The target was a Rap1a immunity protein domain-containing protein from Alphaproteobacteria, possibly only one domain of the full protein. Immunity proteins of this kind protect bacteria from toxins. The binder was an 84-residue helical minibinder.

Target sequence: MEGRDRYTYVAGIVEGLAHARFVKDAKDTQGRACIYTWFYNDKATIQKIYEAFERYPGTLPGAIVGALAATKCGV

Starting design: MKSLKEIKNEIKDKSDNSALFYLAEVAAEEGADLRELAMRLVEANKGDESLRKYFTELLGYVEAFEGYSPDEQKIAIEEAKKEN

In silico complex, binder last:
């Protein structure tokens, strides 16, 4: 998977997680905003995600990204 | 096995997110039920309105965390340790 395609794939997961968090939080925006800031405004985040994919190769990528978002942005 | 007093002292200076993962780690290490541990903290502190409110909010975070799959829970706890 090429680097831009891999990034776009992860960004799609993050967008889905952010929306799901907004729905779960009953339209409160704080958790969604934290997930957006974590992914888009911290340039180290994408590399941490790629490293986690290598650390947990038997786990679905959505679960890995969701777990990392939870460590940063709560549940 | 950590006492409820020890747990309270460790948590008091943590953010809500850090408190959740500390409590989850303690429960996992001791083979204890995470929700029951959080409920005991609420009960043990019901006489202090500020602490009762704090641990009630923490119980809410525990309940949200229980909605995650076992794999997600395990990874979140492990990765939270690395942030320390």
């Amino acid at each position: 998977m090429e680097g831009r395609d891999r990034y776009t794939y992860v960004a799609g997961i993050v967008e889905g997680l952010a929306h799901a968090r907004f729905v779960k939080d009953a339209k409160d925006t704080q958790g969604r905003a934290c997930i957006y800031t974590w992914f888009y405004n911290d340039k180290a985040t994408i590399q941490k995600i790629y490293e986690a994919f290598e650390r947990y190769p038997g786990t679905l990528p959505g679960a890995i990204v969701g777990a990392l978002a939870a460590t940063k942005c709560g549940v | 096995m950590k006492s409820l007093k020890e747990i309270k002292n460790e948590i008091k200076d943590k953010s809500d997110n850090s408190a959740l993962f500390y409590l989850a780690e303690v429960a996992a290490e001791e083979g204890a039920d995470l929700r029951e541990l959080a409920m005991r903290l609420v009960e043990a502190n019901k006489g202090d309105e500020s602490l009762r409110k704090y641990f009630t909010e923490l119980l809410g975070y525990v309940e949200a965390f229980e909605g995650y799959s076992p794999d997600e829970q395990k990874i979140a706890i492990e990765e939270a340790k690395k942030e320390n």

The site lay on the target's helices and nearby loops. It offered small or greasy residues (Ala63, Ala67, Leu68, Ala70, Val75), the polar Tyr56, Thr59 and Thr71, and the basic Lys48 and Arg55. The effect of each sequence change was inferred from how well a structure prediction model rated the interface; structures and outcomes alike were computed, not measured. Each variant was compared with the working design, the best so far, and its replacements were kept only if it was predicted to do better.

## Variant 1: positions 9, 17, 68 and 82

In the presence of p.Asn9Asp, p.Asn17Lys, p.Tyr68Leu and p.Lys82Glu, predicted binding to the target appeared diminished, and the starting design was kept. Binder Asn17, on helix 2, had hydrogen-bonded to the backbone of target Thr71 and lain against Gly74. Tyr68, in a loop, had covered Ala70 and Val75. Lys82 sat near Arg55, a like charge, while Asn9 had no steady contact. The model could not place the variant confidently, so its new contacts could not be read. Losing Tyr68's aromatic ring may have contributed, but the four replacements were not separated.

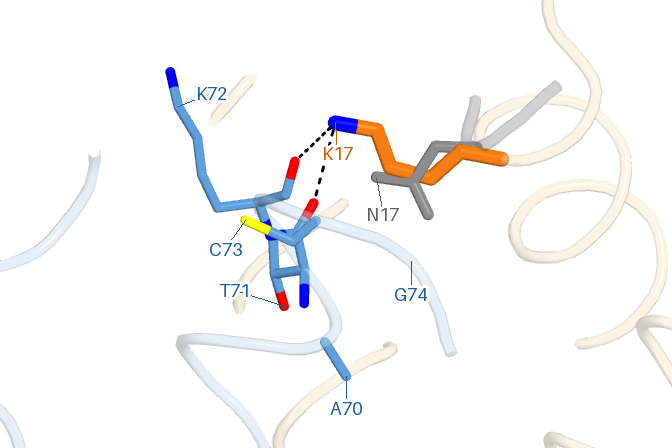
Close-up of p.Asn17Lys, with the old side chain in gray, the new one in orange and target residues Ala70, Thr71, Lys72, Cys73 and Gly74 in blue. Dashes in these pictures mark polar contacts in a single prediction; the text goes by what most predictions agree on, which may be fewer bonds.

## Variant 2: positions 17, 21 and 61

If p.Asn17Thr, p.Phe21Leu and p.Tyr61Phe were made, binding of this binder to the target would probably be badly compromised. The working design stayed unchanged. Phe21, on helix 2, had rested on target Ala70 and Thr71, beside the Asn17 hydrogen bond; Tyr61, on helix 4, only grazed Val75. No reliable placement emerged for the variant. Leucine is greasy but lacks phenylalanine's flat ring, which possibly mattered here, though Asn17 and Tyr61 changed too.

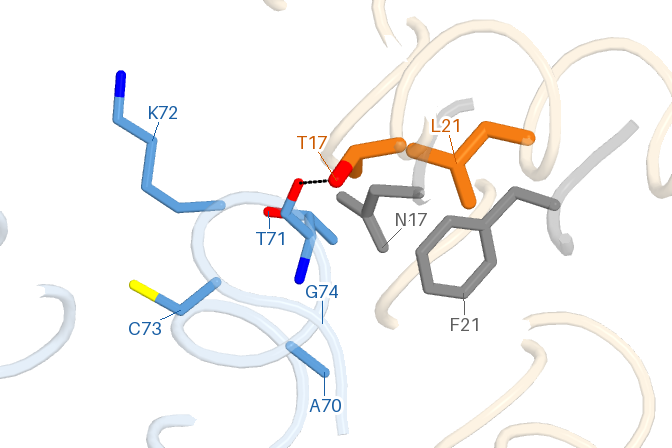
Close-up of p.Asn17Thr and p.Phe21Leu near target residues Ala70, Thr71, Lys72, Cys73 and Gly74.

## Variant 3: positions 21, 79 and 83

What happened to predicted binding with p.Phe21Leu, p.Glu79Ser and p.Glu83Ala was that it went down sharply, so none was carried forward. Binder Glu79, on helix 5, had formed a salt bridge with target Arg55, hydrogen-bonded to Tyr56 and lain along Tyr56 and Leu68. Glu83 had made only slight contact with Lys48. The modelled complex was too uncertain to show what replaced these contacts. Serine carries no charge to pair with Arg55, a likely part of the loss.

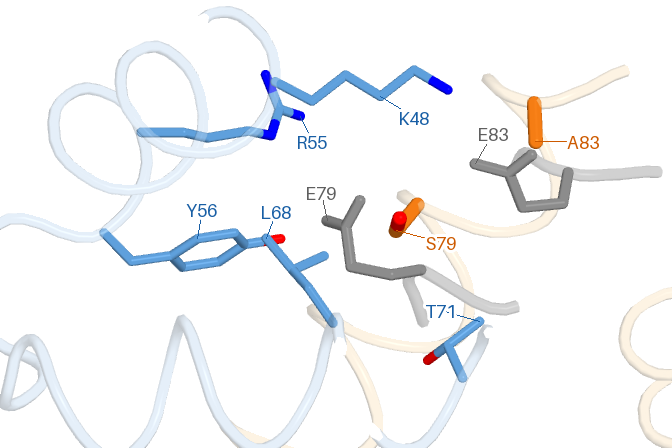
Close-up of p.Glu79Ser and p.Glu83Ala near target residues Lys48, Arg55, Tyr56, Leu68 and Thr71.

## Variant 4: positions 21, 72 and 75

Per the predictions, p.Phe21Tyr, p.Glu72Pro and p.Ile75Val together appeared to compromise binding severely, and the working design stood. Phe21 had covered target Ala70 and Thr71. On helix 5, Glu72 had touched Ala63, and Ile75 had filled the space beside Tyr56, Thr59 and Ala67. The variant had no trustworthy pose. Proline tends to disrupt helices, so p.Glu72Pro may have disturbed more than its own contact, but the other two replacements could also have contributed.

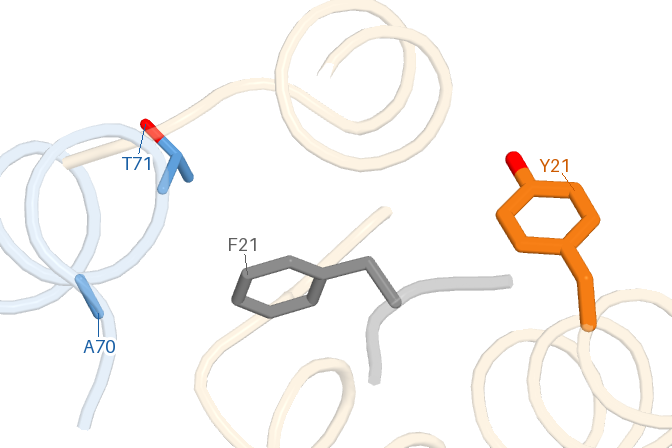
Close-up of p.Phe21Tyr near target residues Ala70 and Thr71, with the variant laid onto the earlier design's pose.

## Variant 5: positions 64 and 72

In the presence of p.Ala64Arg and p.Glu72Lys, predicted binding to the target appeared strongly enhanced. Both replacements were carried forward. Ala64, on helix 4, had touched only target Val75. Arg64 formed a salt bridge with Asp25, hydrogen-bonded to the backbone of Lys24 and Val75, and lay against both residues, despite the like charges of Arg21 and Lys24 nearby. Lys72 kept the contact with Ala63 and added Gly66 and Ala67. Binder Tyr61 now rested on Val75, while Phe65 lost its contact there. Arginine's length and charge probably helped, although the lysine's share is unknown.

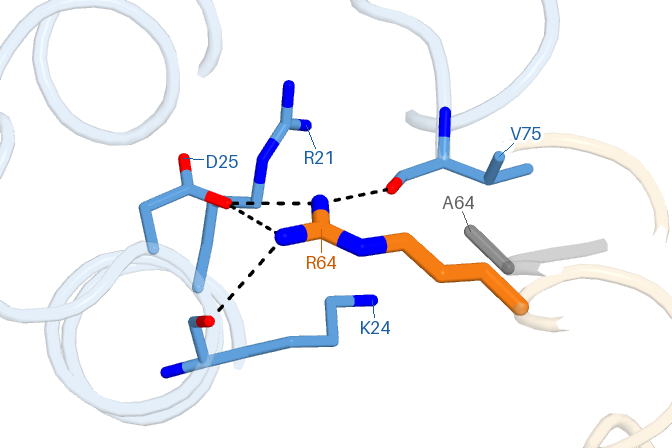
Close-up of p.Ala64Arg near target residues Arg21, Lys24, Asp25 and Val75.

## Variant 6: positions 71, 75 and 78

If p.Asp71Trp, p.Ile75Val and p.Glu78Gln were made, binding of this binder to the target would probably be greatly compromised. All three were dropped. These helix 5 residues faced neighboring parts of the target: Asp71 touched Thr59, Ile75 lay on Tyr56, Thr59 and Ala67, and Glu78 made slight contact with Tyr56. The new arrangement could not be modelled with confidence. Tryptophan is far bulkier than aspartate and may not have fitted, but valine's smaller side chain could also have cost contact.

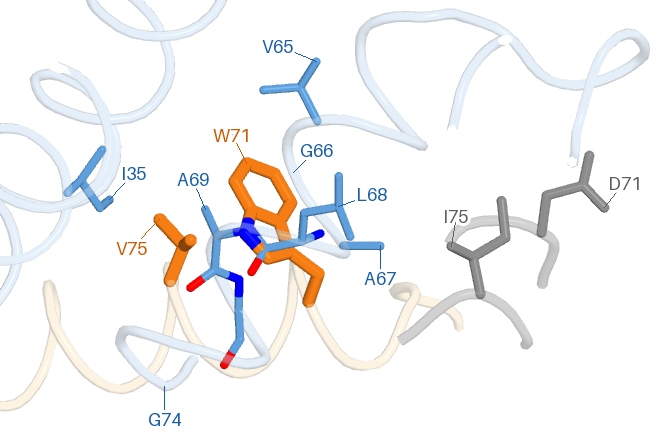
Close-up of p.Asp71Trp and p.Ile75Val, laid onto the earlier design's pose, with target residues including Gly66, Ala67, Leu68 and Ala70.

## Variant 7: positions 16, 46, 61 and 67

What happened to predicted binding with p.Asp16Leu, p.Lys46Arg, p.Tyr61His and p.Gly67Glu was that it went up. All four joined the working design. Gly67, on helix 4, had no steady contact; Glu67 formed a salt bridge with target Lys24. His61 still lay on Val75, as Tyr61 had, and binder Phe65 regained its contact there. Positions 16 and 46 touched nothing steadily before or after. The new pairing of opposite charges is a plausible source of the gain, though not an isolated one.

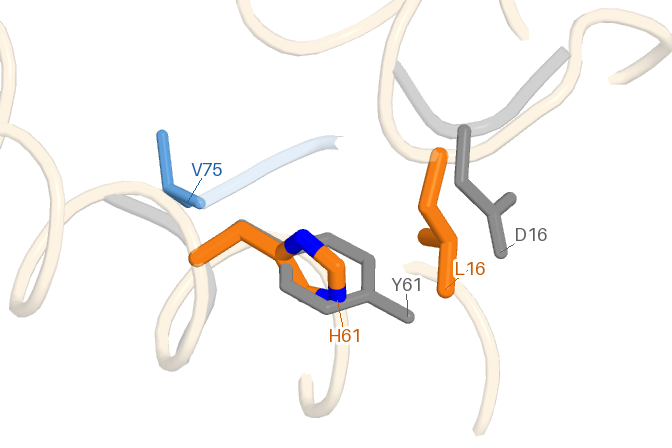
Close-up of p.Asp16Leu and p.Tyr61His, with target residue Val75.

## Variant 8: positions 68 and 75

Per the predictions, p.Tyr68Met and p.Ile75Val appeared to compromise binding, and neither was kept. Tyr68 had covered target Ala70 and Val75; Met68 only brushed Val75. Val75 of the binder kept Tyr56 and Ala67 but lost Thr59. Elsewhere, Phe65 came away from the target's Val75, Glu67 lost its salt bridge with Lys24, and Asp71 lost Thr59. The smaller valine probably explains some of the lost contact, while methionine gave up an aromatic ring.

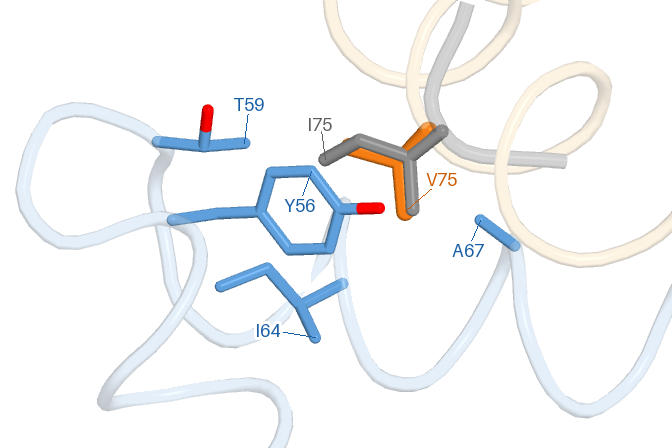
Close-up of p.Ile75Val near target residues Tyr56, Thr59, Ile64 and Ala67.

## Variant 9: positions 42, 44 and 66

In the presence of p.Val42Ile, p.Ala44Glu and p.Glu66Leu, predicted binding to the target appeared enhanced, and all three were carried forward. Positions 42 and 44 lay on helix 3 and position 66 on helix 4. None had a steady contact with the target before or after replacement, so the interface contacts do not explain the gain. An effect within the binder itself is possible, but nothing here shows it.

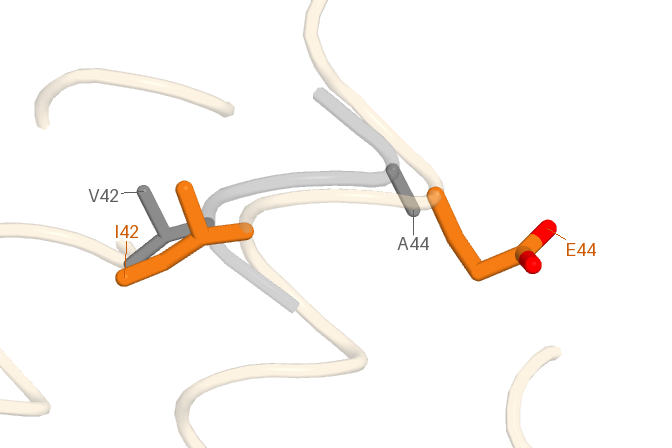
Close-up of p.Val42Ile and p.Ala44Glu, with no target residue close enough to be drawn.

## Variant 10: positions 61, 79 and 83

If p.His61Arg, p.Glu79Lys and p.Glu83Lys were made, binding of this binder to the target would probably be heavily compromised. The working design was retained. His61 had lain on target Val75, Glu79 had paired with Arg55 and contacted Tyr56 and Leu68, and Glu83 had formed a salt bridge with the target's Lys72. The model found no dependable pose. Both lysines reversed a charge that had faced a basic target residue, so repulsion is a reasonable suspicion.

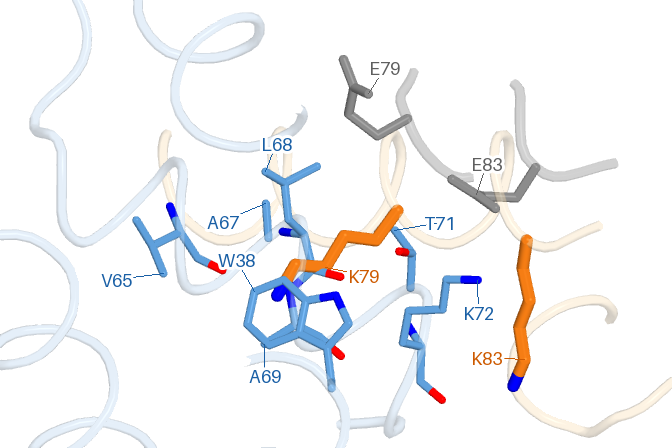
Close-up of p.Glu79Lys and p.Glu83Lys, laid onto the earlier design's pose, with target residues including Leu68, Thr71 and Lys72.

## Variant 11: positions 17 and 20

What happened to predicted binding with p.Asn17Gln and p.Leu20Asn was that it went down by a large margin, and both were discarded. Asn17 had hydrogen-bonded to the backbone of target Ala70 and Thr71. Gln17 lost those bonds and lay against Gly74 instead, even though it carried the same amide group on a longer side chain. Leu20, also on helix 2, had rested on Val75, which Asn20 scarcely reached. Exchanging a greasy residue for a polar one beside valine probably added to the loss.

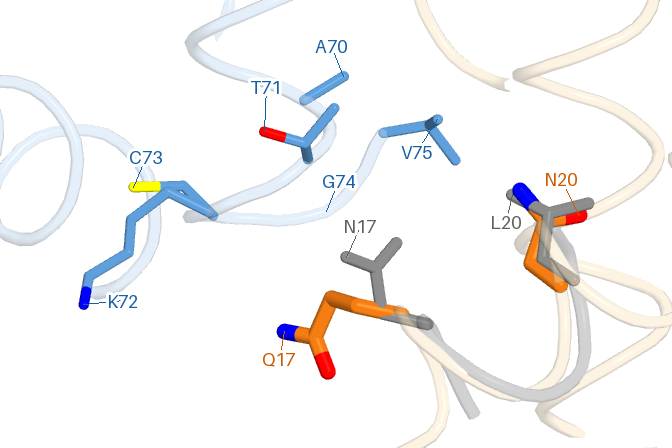
Close-up of p.Asn17Gln and p.Leu20Asn near target residues Ala70, Thr71, Lys72, Cys73, Gly74 and Val75.

## Variant 12: positions 65, 68 and 76

Per the predictions, p.Phe65Tyr, p.Tyr68Ala and p.Ala76Glu appeared to compromise binding severely. The working design did not change. Phe65 had rested on target Val75, Tyr68 on Ala70 and Val75, and Ala76, on helix 5, on Ala67. The variant could not be placed reliably. Alanine at 68 removed most of a large aromatic side chain, a likely cost, but the charged glutamate at 76 could have been equally unwelcome.

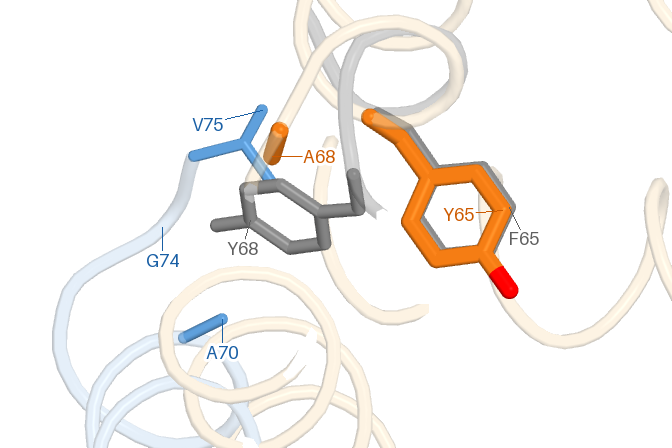
Close-up of p.Phe65Tyr and p.Tyr68Ala, laid onto the earlier design's pose, with target residues Ala70, Gly74 and Val75.

## Variant 13: positions 61 and 79

In the presence of p.His61Trp and p.Glu79Phe, predicted binding to the target appeared strongly diminished, so both were rejected. Trp61 kept Val75 and added Gly74. Phe79 stayed on Tyr56 and Leu68 and added Ala52, but lost the salt bridge with Arg55 and the hydrogen bond to Tyr56. Asn17 exchanged its bond to the Ala70 backbone for one to Gly74, and Asp71 lost Thr59. Glu83 gained a salt bridge with Lys48, and Ala80 touched Thr71. Greasy contact apparently did not make up for Glu79's lost charge.

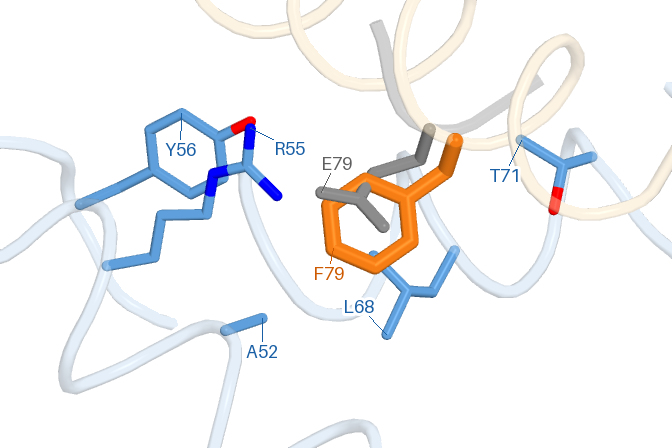
Close-up of p.Glu79Phe near target residues Ala52, Arg55, Tyr56, Leu68 and Thr71.

## Variant 14: positions 20, 67, 71 and 76

If p.Leu20Tyr, p.Glu67Pro, p.Asp71Pro and p.Ala76Leu were made, binding of this binder to the target would probably be profoundly compromised. None was adopted. Leu20 had covered target Val75, Glu67 had paired with Lys24, Asp71 had touched Thr59, and Ala76 had sat against Ala67. No credible pose was available for comparison. Two prolines in helical segments probably disturbed the binder's shape, though the larger side chains at 20 and 76 may also have hurt.

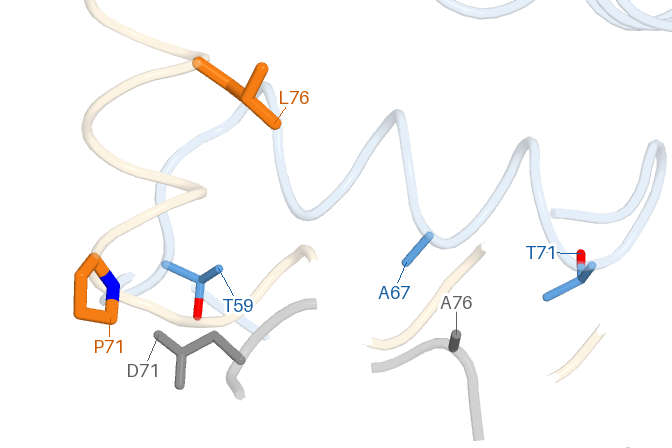
Close-up of p.Asp71Pro and p.Ala76Leu, laid onto the earlier design's pose, with target residues Thr59, Ala67 and Thr71.

## Variant 15: positions 20, 64 and 71

What happened to predicted binding with p.Leu20Met, p.Arg64Pro and p.Asp71Ser was that it dropped steeply, and the working design was kept. Pro64 still touched target Val75, but the salt bridge with Asp25 and the hydrogen bonds to the Lys24 and Val75 backbone were gone. Met20 and Ser71 made only faint contact with Val75 and Thr59. His61 lost Val75 and Glu67 lost Lys24, while Glu83 gained a salt bridge with Lys48. Proline has no charge to replace arginine's, which probably accounts for part of the fall.

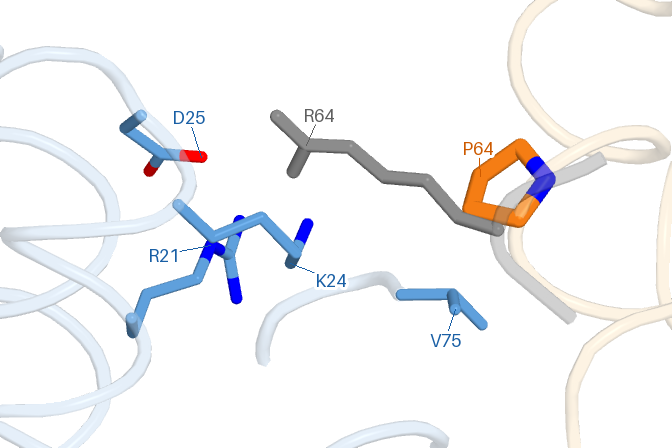
Close-up of p.Arg64Pro near target residues Arg21, Lys24, Asp25 and Val75.

## Variant 16: positions 78 and 79

Per the predictions, p.Glu78Gln and p.Glu79Gly appeared to compromise binding, and neither was carried forward. Gln78 made the same slight contact with target Tyr56 as Glu78 had. Gly79 lost the salt bridge with Arg55 and the contacts with Tyr56 and Leu68, leaving only a faint touch on Thr71. Asp71 gained a hydrogen bond to Thr59, and the backbone of Ala76 gained one to Thr71. Glycine has no side chain to do Glu79's work, the likeliest reason for the loss.

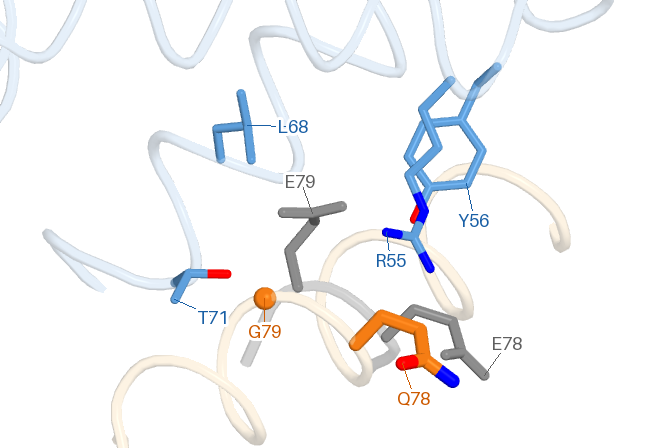
Close-up of p.Glu78Gln and p.Glu79Gly near target residues Arg55, Tyr56, Leu68 and Thr71.

## Variant 17: positions 65 and 82

In the presence of p.Phe65Trp and p.Lys82Glu, predicted binding to the target appeared greatly diminished, and both were dropped. Trp65 only skimmed target Val75, where Phe65 had rested firmly. Lys82 had sat near Arg55, but Glu82 formed no steady contact in its place. Phe21 lost Ala70, Glu67 lost Lys24, and Asp71 lost Thr59; Ala80 gained Thr71, and Glu83 gained a salt bridge with Lys48. Tryptophan's greater bulk may have suited this position poorly.

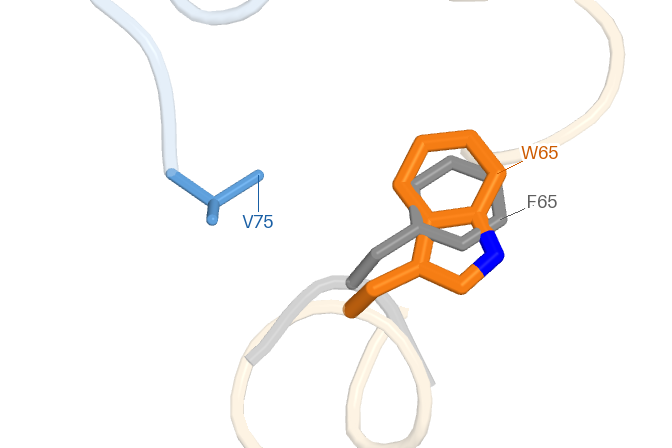
Close-up of p.Phe65Trp near target residue Val75.

## The best design

The overall best was the working design established by variant 9, predicted to bind far better than the start. It combined the replacements from variants 5, 7 and 9.

Final design: MKSLKEIKNEIKDKSLNSALFYLAEVAAEEGADLRELAMRLIEENRGDESLRKYFTELLGHVERFLEYSPDKQKIAIEEAKKEN

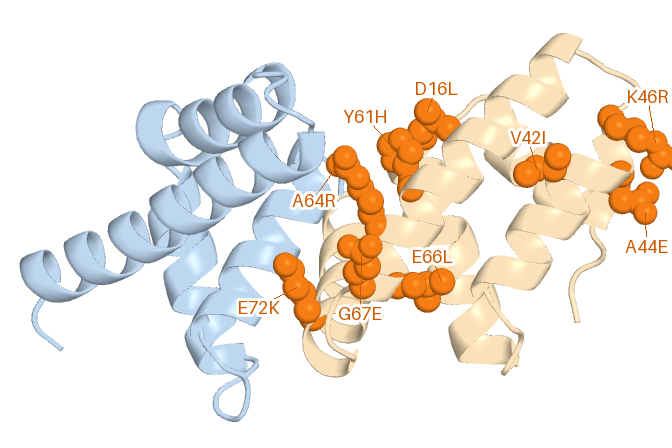
The whole final complex, with the target in pale blue, the binder in pale orange and the side chains that differ from the start as orange spheres.

## What this target wants from a binder

No replacement was tested alone, so these lessons are what the predictions favor, not proven rules. On helix 2, they favor Asn17, whose side chain bonds to the target backbone around Ala70 and Thr71, with greasy Leu20 on Val75 and aromatic Phe21 on Ala70 and Thr71. Every substitute tried at these positions came in a losing variant.

Around Val75, they favor Phe65 and Tyr68. Position 61 accepted tyrosine or histidine, whereas phenylalanine, arginine and tryptophan appeared only in losing variants. Charge suits the neighboring edge: Arg64 can pair with Asp25, and Glu67 with Lys24.

On helix 5, Glu79 answers Arg55 and Tyr56, and serine, lysine, phenylalanine and glycine all accompanied losses. Ile75 fills its place better than valine seems to, Ala76 is best left small, and Asp71 is best kept beside Thr59. Lys72 is favored over glutamate there, though it arrived together with Arg64.

The predictions advise against proline in helices 4 and 5, and against lysine at positions 79 and 83, which face basic target residues. An opposite charge is no guarantee either: p.Lys82Glu, near Arg55, appeared in two losing variants.